# Substitutions in a minibinder against histone H1

The surface of histone H1 that this binder covers is largely helical, with aromatic and aliphatic side chains lying among polar groups, lysines and arginines. The minibinder, 79 residues long, meets it with three helices.

Target sequence: MSTTSQQLITLFEEYKENNDKFSEKGNKAAGTRARKALSEMTKLAKVRRKEIQEAKSTEAVSDTASTSA

Starting binder sequence: HLSAAEQRRQKKAVEVFMQEYDDEADKKFEAILEKFDAKLDAASDGDEYKVLQEARNEMMKLMLDFLEEEEAKKKLAHQ

Structure prediction before any mutation:
Amino acid sequence: MSTTSQQLITLFEEYKENNDKFSEKGNKAAGTRARKALSEMTKLAKVRRKEIQEAKSTEAVSDTASTSA
Amino acid sequence: HLSAAEQRRQKKAVEVFMQEYDDEADKKFEAILEKFDAKLDAASDGDEYKVLQEARNEMMKLMLDFLEEEEAKKKLAHQ
Repeated sequence: MSTTSQQLITLFEEYKENNDKFSEKGNKAAGTRARKALSEMTKLAKVRRKEIQEAKSTEAVSDTASTSA
Repeated sequence: HLSAAEQRRQKKAVEVFMQEYDDEADKKFEAILEKFDAKLDAASDGDEYKVLQEARNEMMKLMLDFLEEEEAKKKLAHQ
């Protein structure tokens, strides 16, 4: 269980909800939140990419890939 | 507008995509994000919702395509 993966899932679901509220018109605050969520997803995607690359290096040394706090 | 079954499949696609997130998935996802970030900067205030909807749709399509590929791999392995 990856914390970054959970954060990306949460941000994408938040993005979808705010898009729906924004597209129904008149919820400008939801549009701002959707744009912010998009920017935050971009940042977290880069962090997740580094985690994947680090996990590949660890996997080359160990047979079991496990998540740790 | 979306059925309950479709909502569950979209949620599953997001979870699988983020759990199986690799370099190829990252490149495609970041390309979509950068494309629509630029479109948002160029959009008038009245059109932001359309750009955001397009971005959601493209990201969702990527994740759904990814889920279909993972499911196909599992079905082939089952055979």

All structures and binding effects described here come from computation, and none is an experimental measurement. Each trial alters the reference, the best design so far, and is compared with it. Substitutions carry forward only when a variant becomes the new reference.

## Phe29→Ala

What happens when Phe29, in the binder's second helix, shrinks to alanine?

Predicted affinity is lower. The phenylalanine ring rests against the target's Ala45, and a methyl group probably cannot fill that space. The variant cannot be placed reliably on the target, so its contacts are unknown.

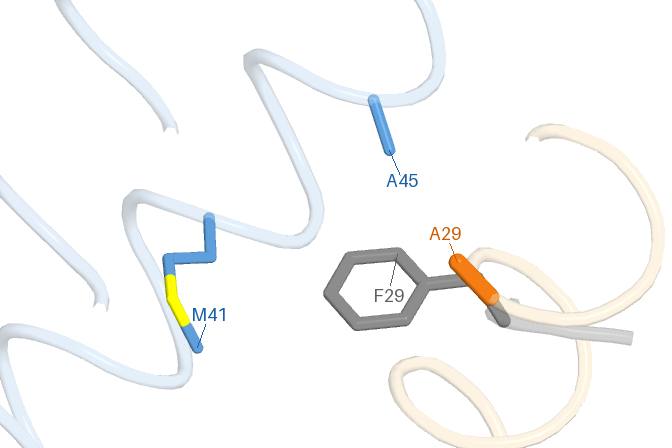
Phe29→Ala, with the old side chain in gray, the new one in orange and target residues Met41 and Ala45 in blue. Throughout, dashed lines are the polar contacts of just the one model drawn; a bond that most other predictions lack is treated as absent in the text.

## Phe29→Leu and Leu33→Glu

How does the second helix fare with leucine at 29 and glutamate at 33?

The modelled interface deteriorates. Leu33 lies against the target's Leu38, Met41 and Thr42, whereas Glu33 meets Ser39 instead, and Leu29 only grazes target Ala45. The binder shifts and loses its salt bridge to target Lys56. A charge probably suits this largely nonpolar patch poorly, though either substitution could be responsible.

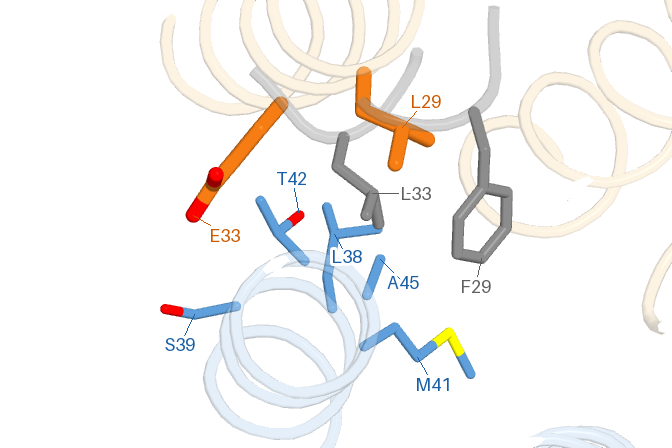
Phe29→Leu and Leu33→Glu beside target Leu38, Ser39, Met41, Thr42 and Ala45.

## Lys11→Leu and Leu52→Lys

What follows from leucine at 11 in the first helix and lysine at 52 in the third?

Predicted affinity is much lower. Lys11 hardly reaches target Glu13, but Leu52 nestles among the target's Tyr15, Phe22, Ala34 and Arg35. Burying a positive charge there is the likelier problem, although no dependable model of the complex emerges.

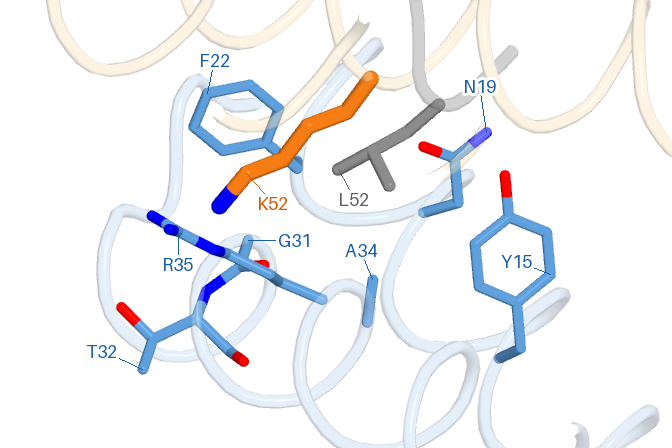
Leu52→Lys among target Tyr15, Asn19, Phe22, Ala34 and Arg35.

## Ala55→Trp

What does tryptophan do in place of Ala55 in the third helix?

It lowers predicted affinity. Alanine just brushes the target's Tyr15, and the bulky indole may not fit there. The variant's placement is too uncertain to confirm this.

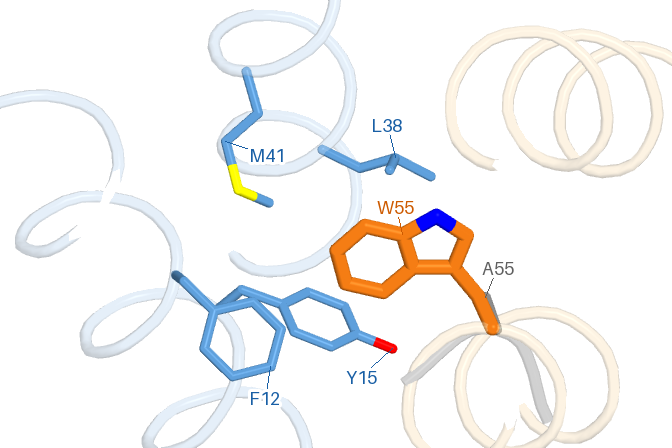
Ala55→Trp with target Phe12, Tyr15, Leu38 and Met41.

## Asp26→Val and Leu52→Thr

How do valine at 26 in the second helix and threonine at 52 compare with the reference?

Predicted affinity is about the same. Val26 gives up aspartate's salt bridge to target Arg49 but touches both that residue and Ala45. Thr52 has less nonpolar contact than leucine, yet stays against target Phe22 and offers a side-chain hydrogen bond to Asn19. Gains and losses may cancel.

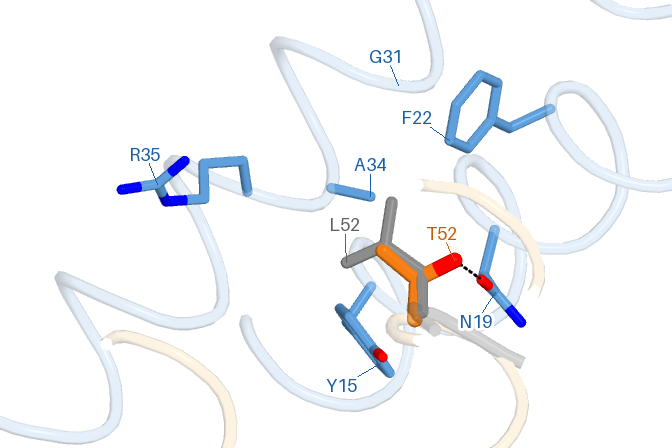
Leu52→Thr near target Tyr15, Asn19, Phe22, Ala34 and Arg35.

## Tyr49→Arg and Met63→Arg

What is the effect of arginines at 49 and 63 in the third helix?

The modelled interface deteriorates. In the reference, Tyr49 covers target Phe22 and Met63 covers target Phe12. Charged groups may be poorer partners for these rings, but the variant's arrangement is unresolved and neither substitution is tested alone.

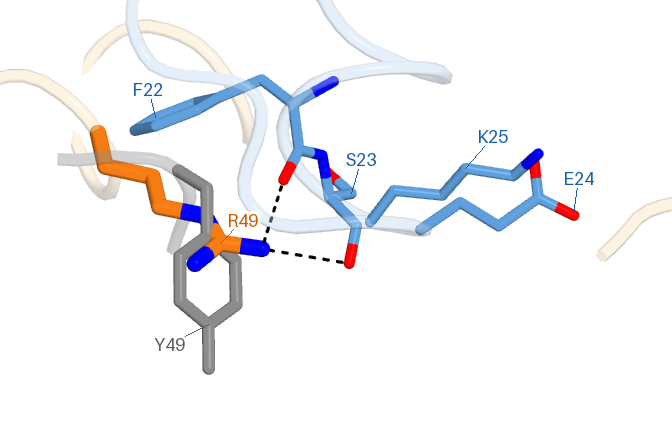
Tyr49→Arg beside target Phe22, Ser23, Glu24 and Lys25.

## Met18→Phe and Glu20→Ser

What comes of phenylalanine at 18 in the first helix and serine at 20 in the following loop?

Predicted affinity is higher, and this variant becomes the reference. Phe18 keeps methionine's contacts with target Leu8 and Ile9 and its backbone hydrogen bond to Ser5, while also leaning on that serine. Binder Phe29 now reaches target Met41. Neither residue at 20 makes a lasting contact, but that does not exclude a contribution.

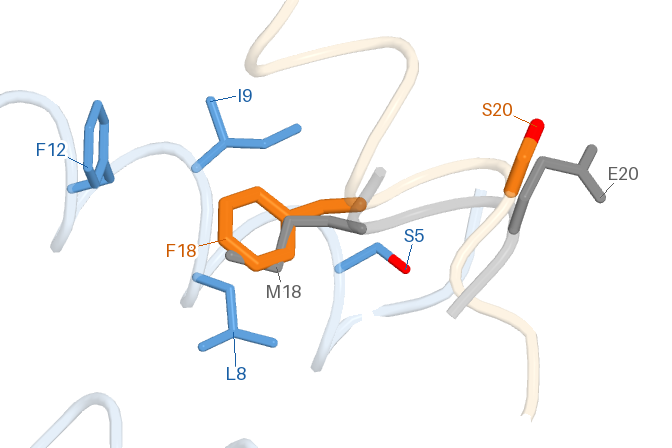
Met18→Phe and Glu20→Ser with target Ser5, Leu8, Ile9 and Phe12.

## Asp37→Glu and Arg56→Gln

How does the design respond to glutamate at 37 in the second helix and glutamine at 56 in the third?

The modelled interface improves, and both substitutions join the reference. Asp37 has no steady partner, whereas the longer glutamate forms a hydrogen bond with target Thr42. Gln56 stays against the target's Tyr15 and Lys16, trading arginine's salt bridge with Asp20 for a hydrogen bond to Asn19. Either new bond could underlie the gain.

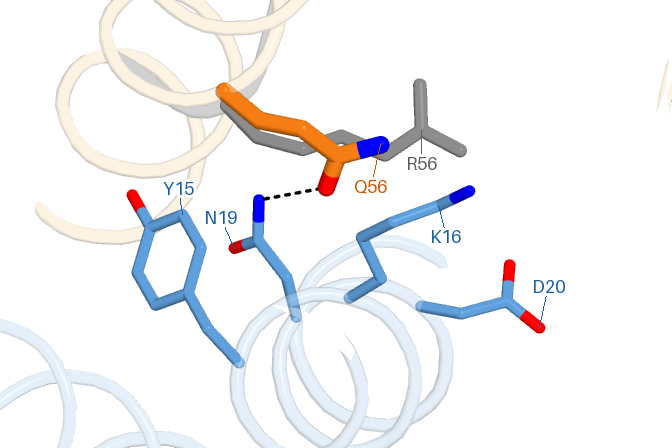
Arg56→Gln near target Tyr15, Lys16, Asn19 and Asp20.

## Gln53→Asn

Does shortening Gln53 to asparagine in the third helix matter?

Predicted affinity is essentially unchanged, so the reference stands. Glutamine here only skims the target's Asn19 and Ser23, and asparagine skims Asn19 alone. Neither amide appears to contribute much.

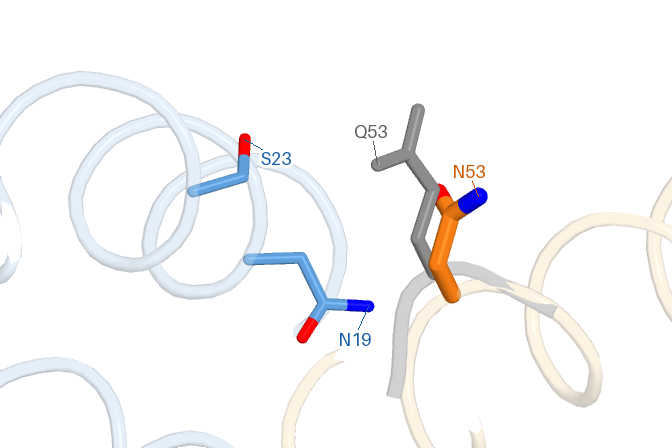
Gln53→Asn beside target Asn19 and Ser23.

## Asp26→His

What happens when histidine replaces Asp26?

Predicted affinity is much higher, and His26 enters the reference. Aspartate at this stage forms a salt bridge with target Arg48 and touches Arg49, while histidine lies against Arg49 and Ile52. The backbones of binder Gln19 and Ser20 gain hydrogen bonds to target Arg48, and binder Tyr21 reaches target Ala55. The ring probably adds useful surface while freeing the arginine to engage the backbone.

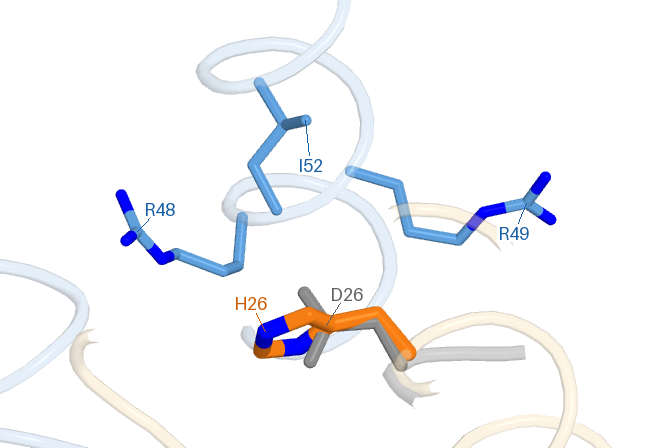
Asp26→His with target Arg48, Arg49 and Ile52.

## Ala55→Val

How does valine fare in place of the binder's Ala55?

The modelled interface deteriorates sharply. Valine makes fuller contact with target Tyr15 and reaches Leu38, but elsewhere the binder loses backbone hydrogen bonds to the target's Ser5 and Arg48, and its Tyr21 leaves target Ile52. Together with the tryptophan result, this suggests that extra bulk here disturbs how the whole binder sits.

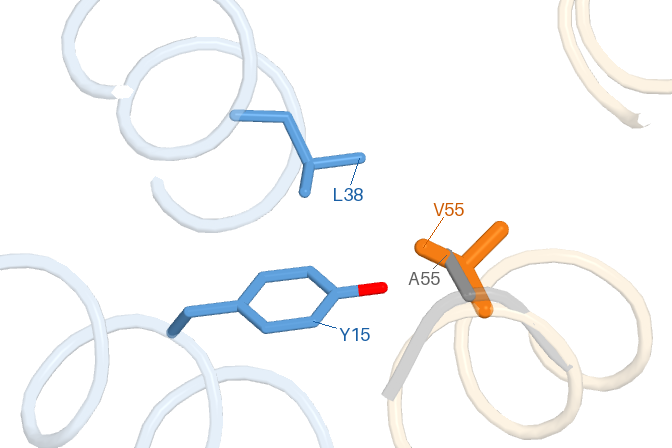
Ala55→Val beside target Tyr15 and Leu38.

## Met63→Trp

What does tryptophan at binder position 63 change?

Predicted affinity stays about level, and methionine is retained. Both side chains rest on target Phe12, so the larger ring seems to do the same job. Elsewhere, a backbone hydrogen bond to target Lys56 appears as another to Arg48 disappears.

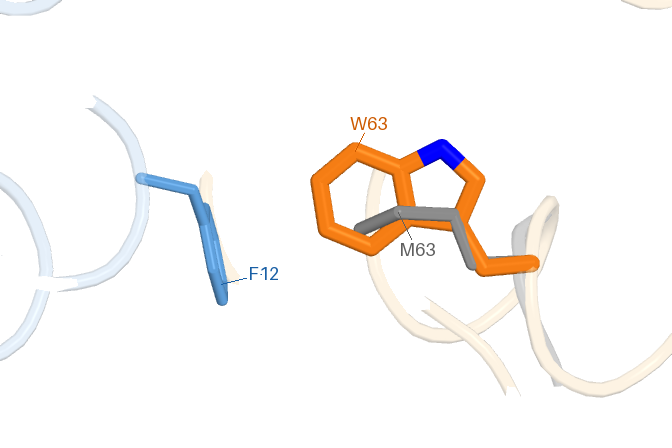
Met63→Trp next to target Phe12.

## Phe18→Met and Tyr49→Ala

What results from restoring methionine at 18 while trimming Tyr49 to alanine?

The modelled interface improves, giving a new reference. Met18 contacts the target's Ser5, Leu8 and Ile9, keeping a backbone hydrogen bond to Arg48 but not to Ser5. Ala49 still touches target Phe22 but lacks tyrosine's contact with Ser23. These contacts do not explain the gain, and neither substitution can be credited alone.

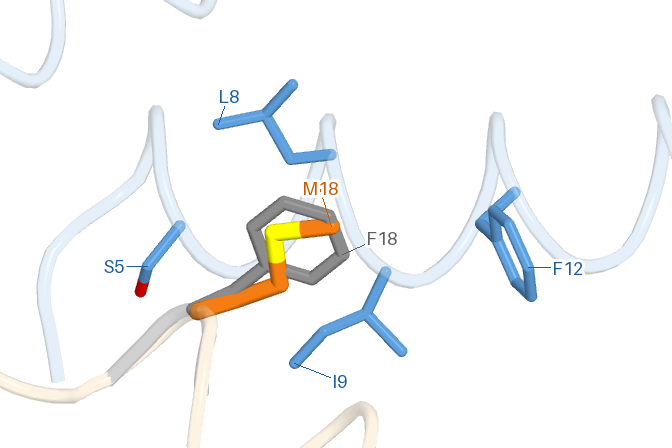
Phe18→Met among target Ser5, Leu8, Ile9 and Phe12.

## Glu15→Tyr and Ala49→Phe

What do tyrosine at 15 in the first helix and phenylalanine at 49 do together?

They leave predicted affinity much as it is, and neither is kept. Tyr15 of the binder meets target Ile9 just as glutamate does, while Phe49 adds target Ser23 to the existing Phe22 contact. Extra aromatic surface apparently offers little at these sites.

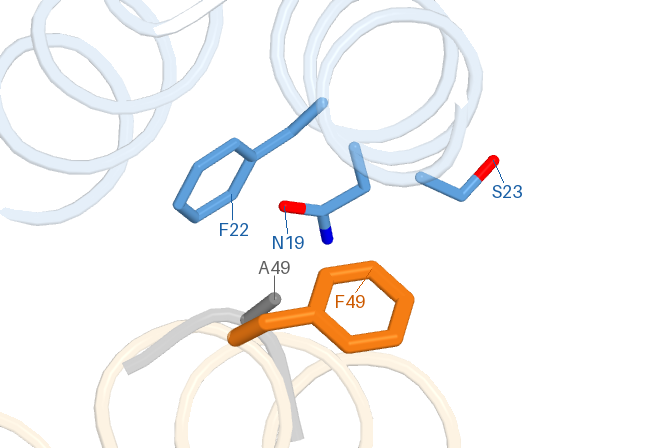
Ala49→Phe near target Asn19, Phe22 and Ser23.

## Met18→Leu and Gln56→Asn

How does the binder fare with leucine at 18 and asparagine at 56?

Its predicted affinity is lower. Leu18 holds the target's Leu8 and Ile9 but loses Ser5. Asn56 retains target Tyr15 but loses Lys16 and the hydrogen bond to Asn19. Shorter reach at either position is a plausible cause.

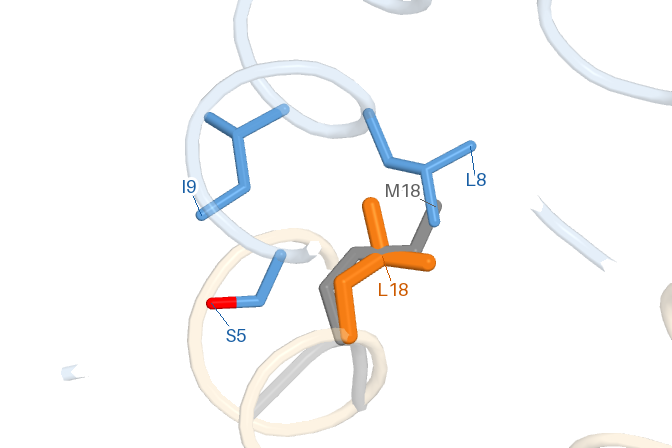
Met18→Leu with target Ser5, Leu8 and Ile9.

## Leu33→Phe

What is the effect of exchanging Leu33 for phenylalanine?

Predicted affinity is far lower. Both side chains touch the target's Leu38, Met41 and Thr42, but binder Tyr21 and His26 now lose target Ile52, and binder Ser20 loses its backbone hydrogen bond to target Arg48. The larger ring may lever that region out of position.

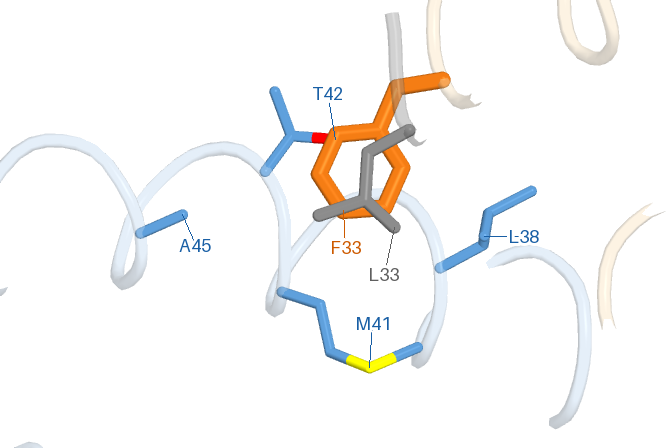
Leu33→Phe beside target Leu38, Met41, Thr42 and Ala45.

## Glu48→Leu and Met59→Gln

What follows when the third helix carries leucine at 48 and glutamine at 59?

The modelled interface deteriorates. Leu48 stays on target Phe22 but cannot replace glutamate's salt bridge to Arg35. The more polar Gln59 keeps target Phe12 but loses methionine's contact with Tyr15. Either loss could account for the decline.

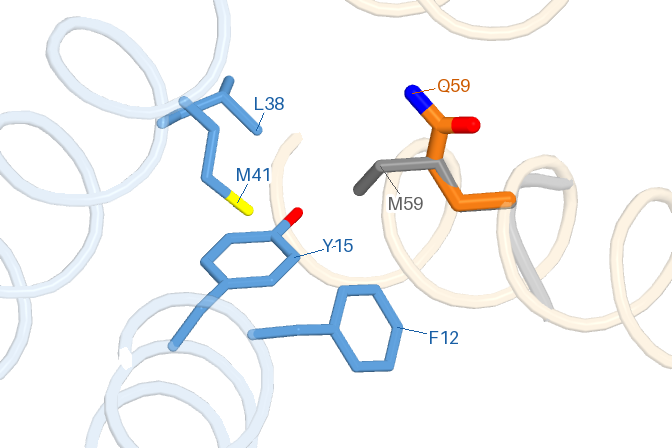
Met59→Gln among target Phe12, Tyr15, Leu38 and Met41.

## What this target wants from a binder

The best design in the series is the reference set by Phe18→Met and Tyr49→Ala. It differs from the start by Glu20→Ser, Asp26→His, Asp37→Glu, Tyr49→Ala and Arg56→Gln. Its predicted affinity is much higher than the starting design's, and its interface is modelled with confidence.

Final binder sequence: HLSAAEQRRQKKAVEVFMQSYDDEAHKKFEAILEKFEAKLDAASDGDEAKVLQEAQNEMMKLMLDFLEEEEAKKKLAHQ

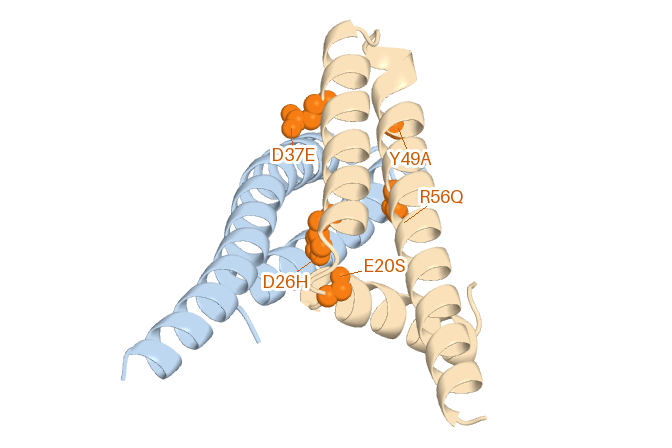
The final complex, with the target in pale blue, the binder in pale orange and side chains that differ from the start as orange spheres.

The predictions favor a nonpolar core of well-fitted side chains. Binder Val14 and Met18 cover the target's Leu8, Ile9 and Phe12, and methionines at 59, 60 and 63 also gather around Phe12. Binder Phe29 and Leu33 meet the target helix bearing Leu38, Met41 and Ala45, while binder Leu52 sits against target Tyr15 and Phe22.

Around that core, they favor histidine at 26 against target Arg49 and Ile52, the clearest gain from a single substitution. The preferred design also has glutamate at 37 and glutamine at 56, long enough to form hydrogen bonds with target Thr42 and Asn19, and acidic side chains facing the target's Arg35, Lys46 and Arg49. Alanine suffices at binder position 49.

The predictions argue against enlarging the binder's Ala55 or Leu33, or cutting Phe29 down to alanine. Less certainly, because the evidence comes from paired substitutions, they disfavor charges at 33, 49, 52 and 63, shorter side chains at 18 and 56, and losing the acid at 48 or the methionine at 59. A larger side chain can keep or add local contacts and still lower predicted affinity, so its fit has to be judged across the whole interface.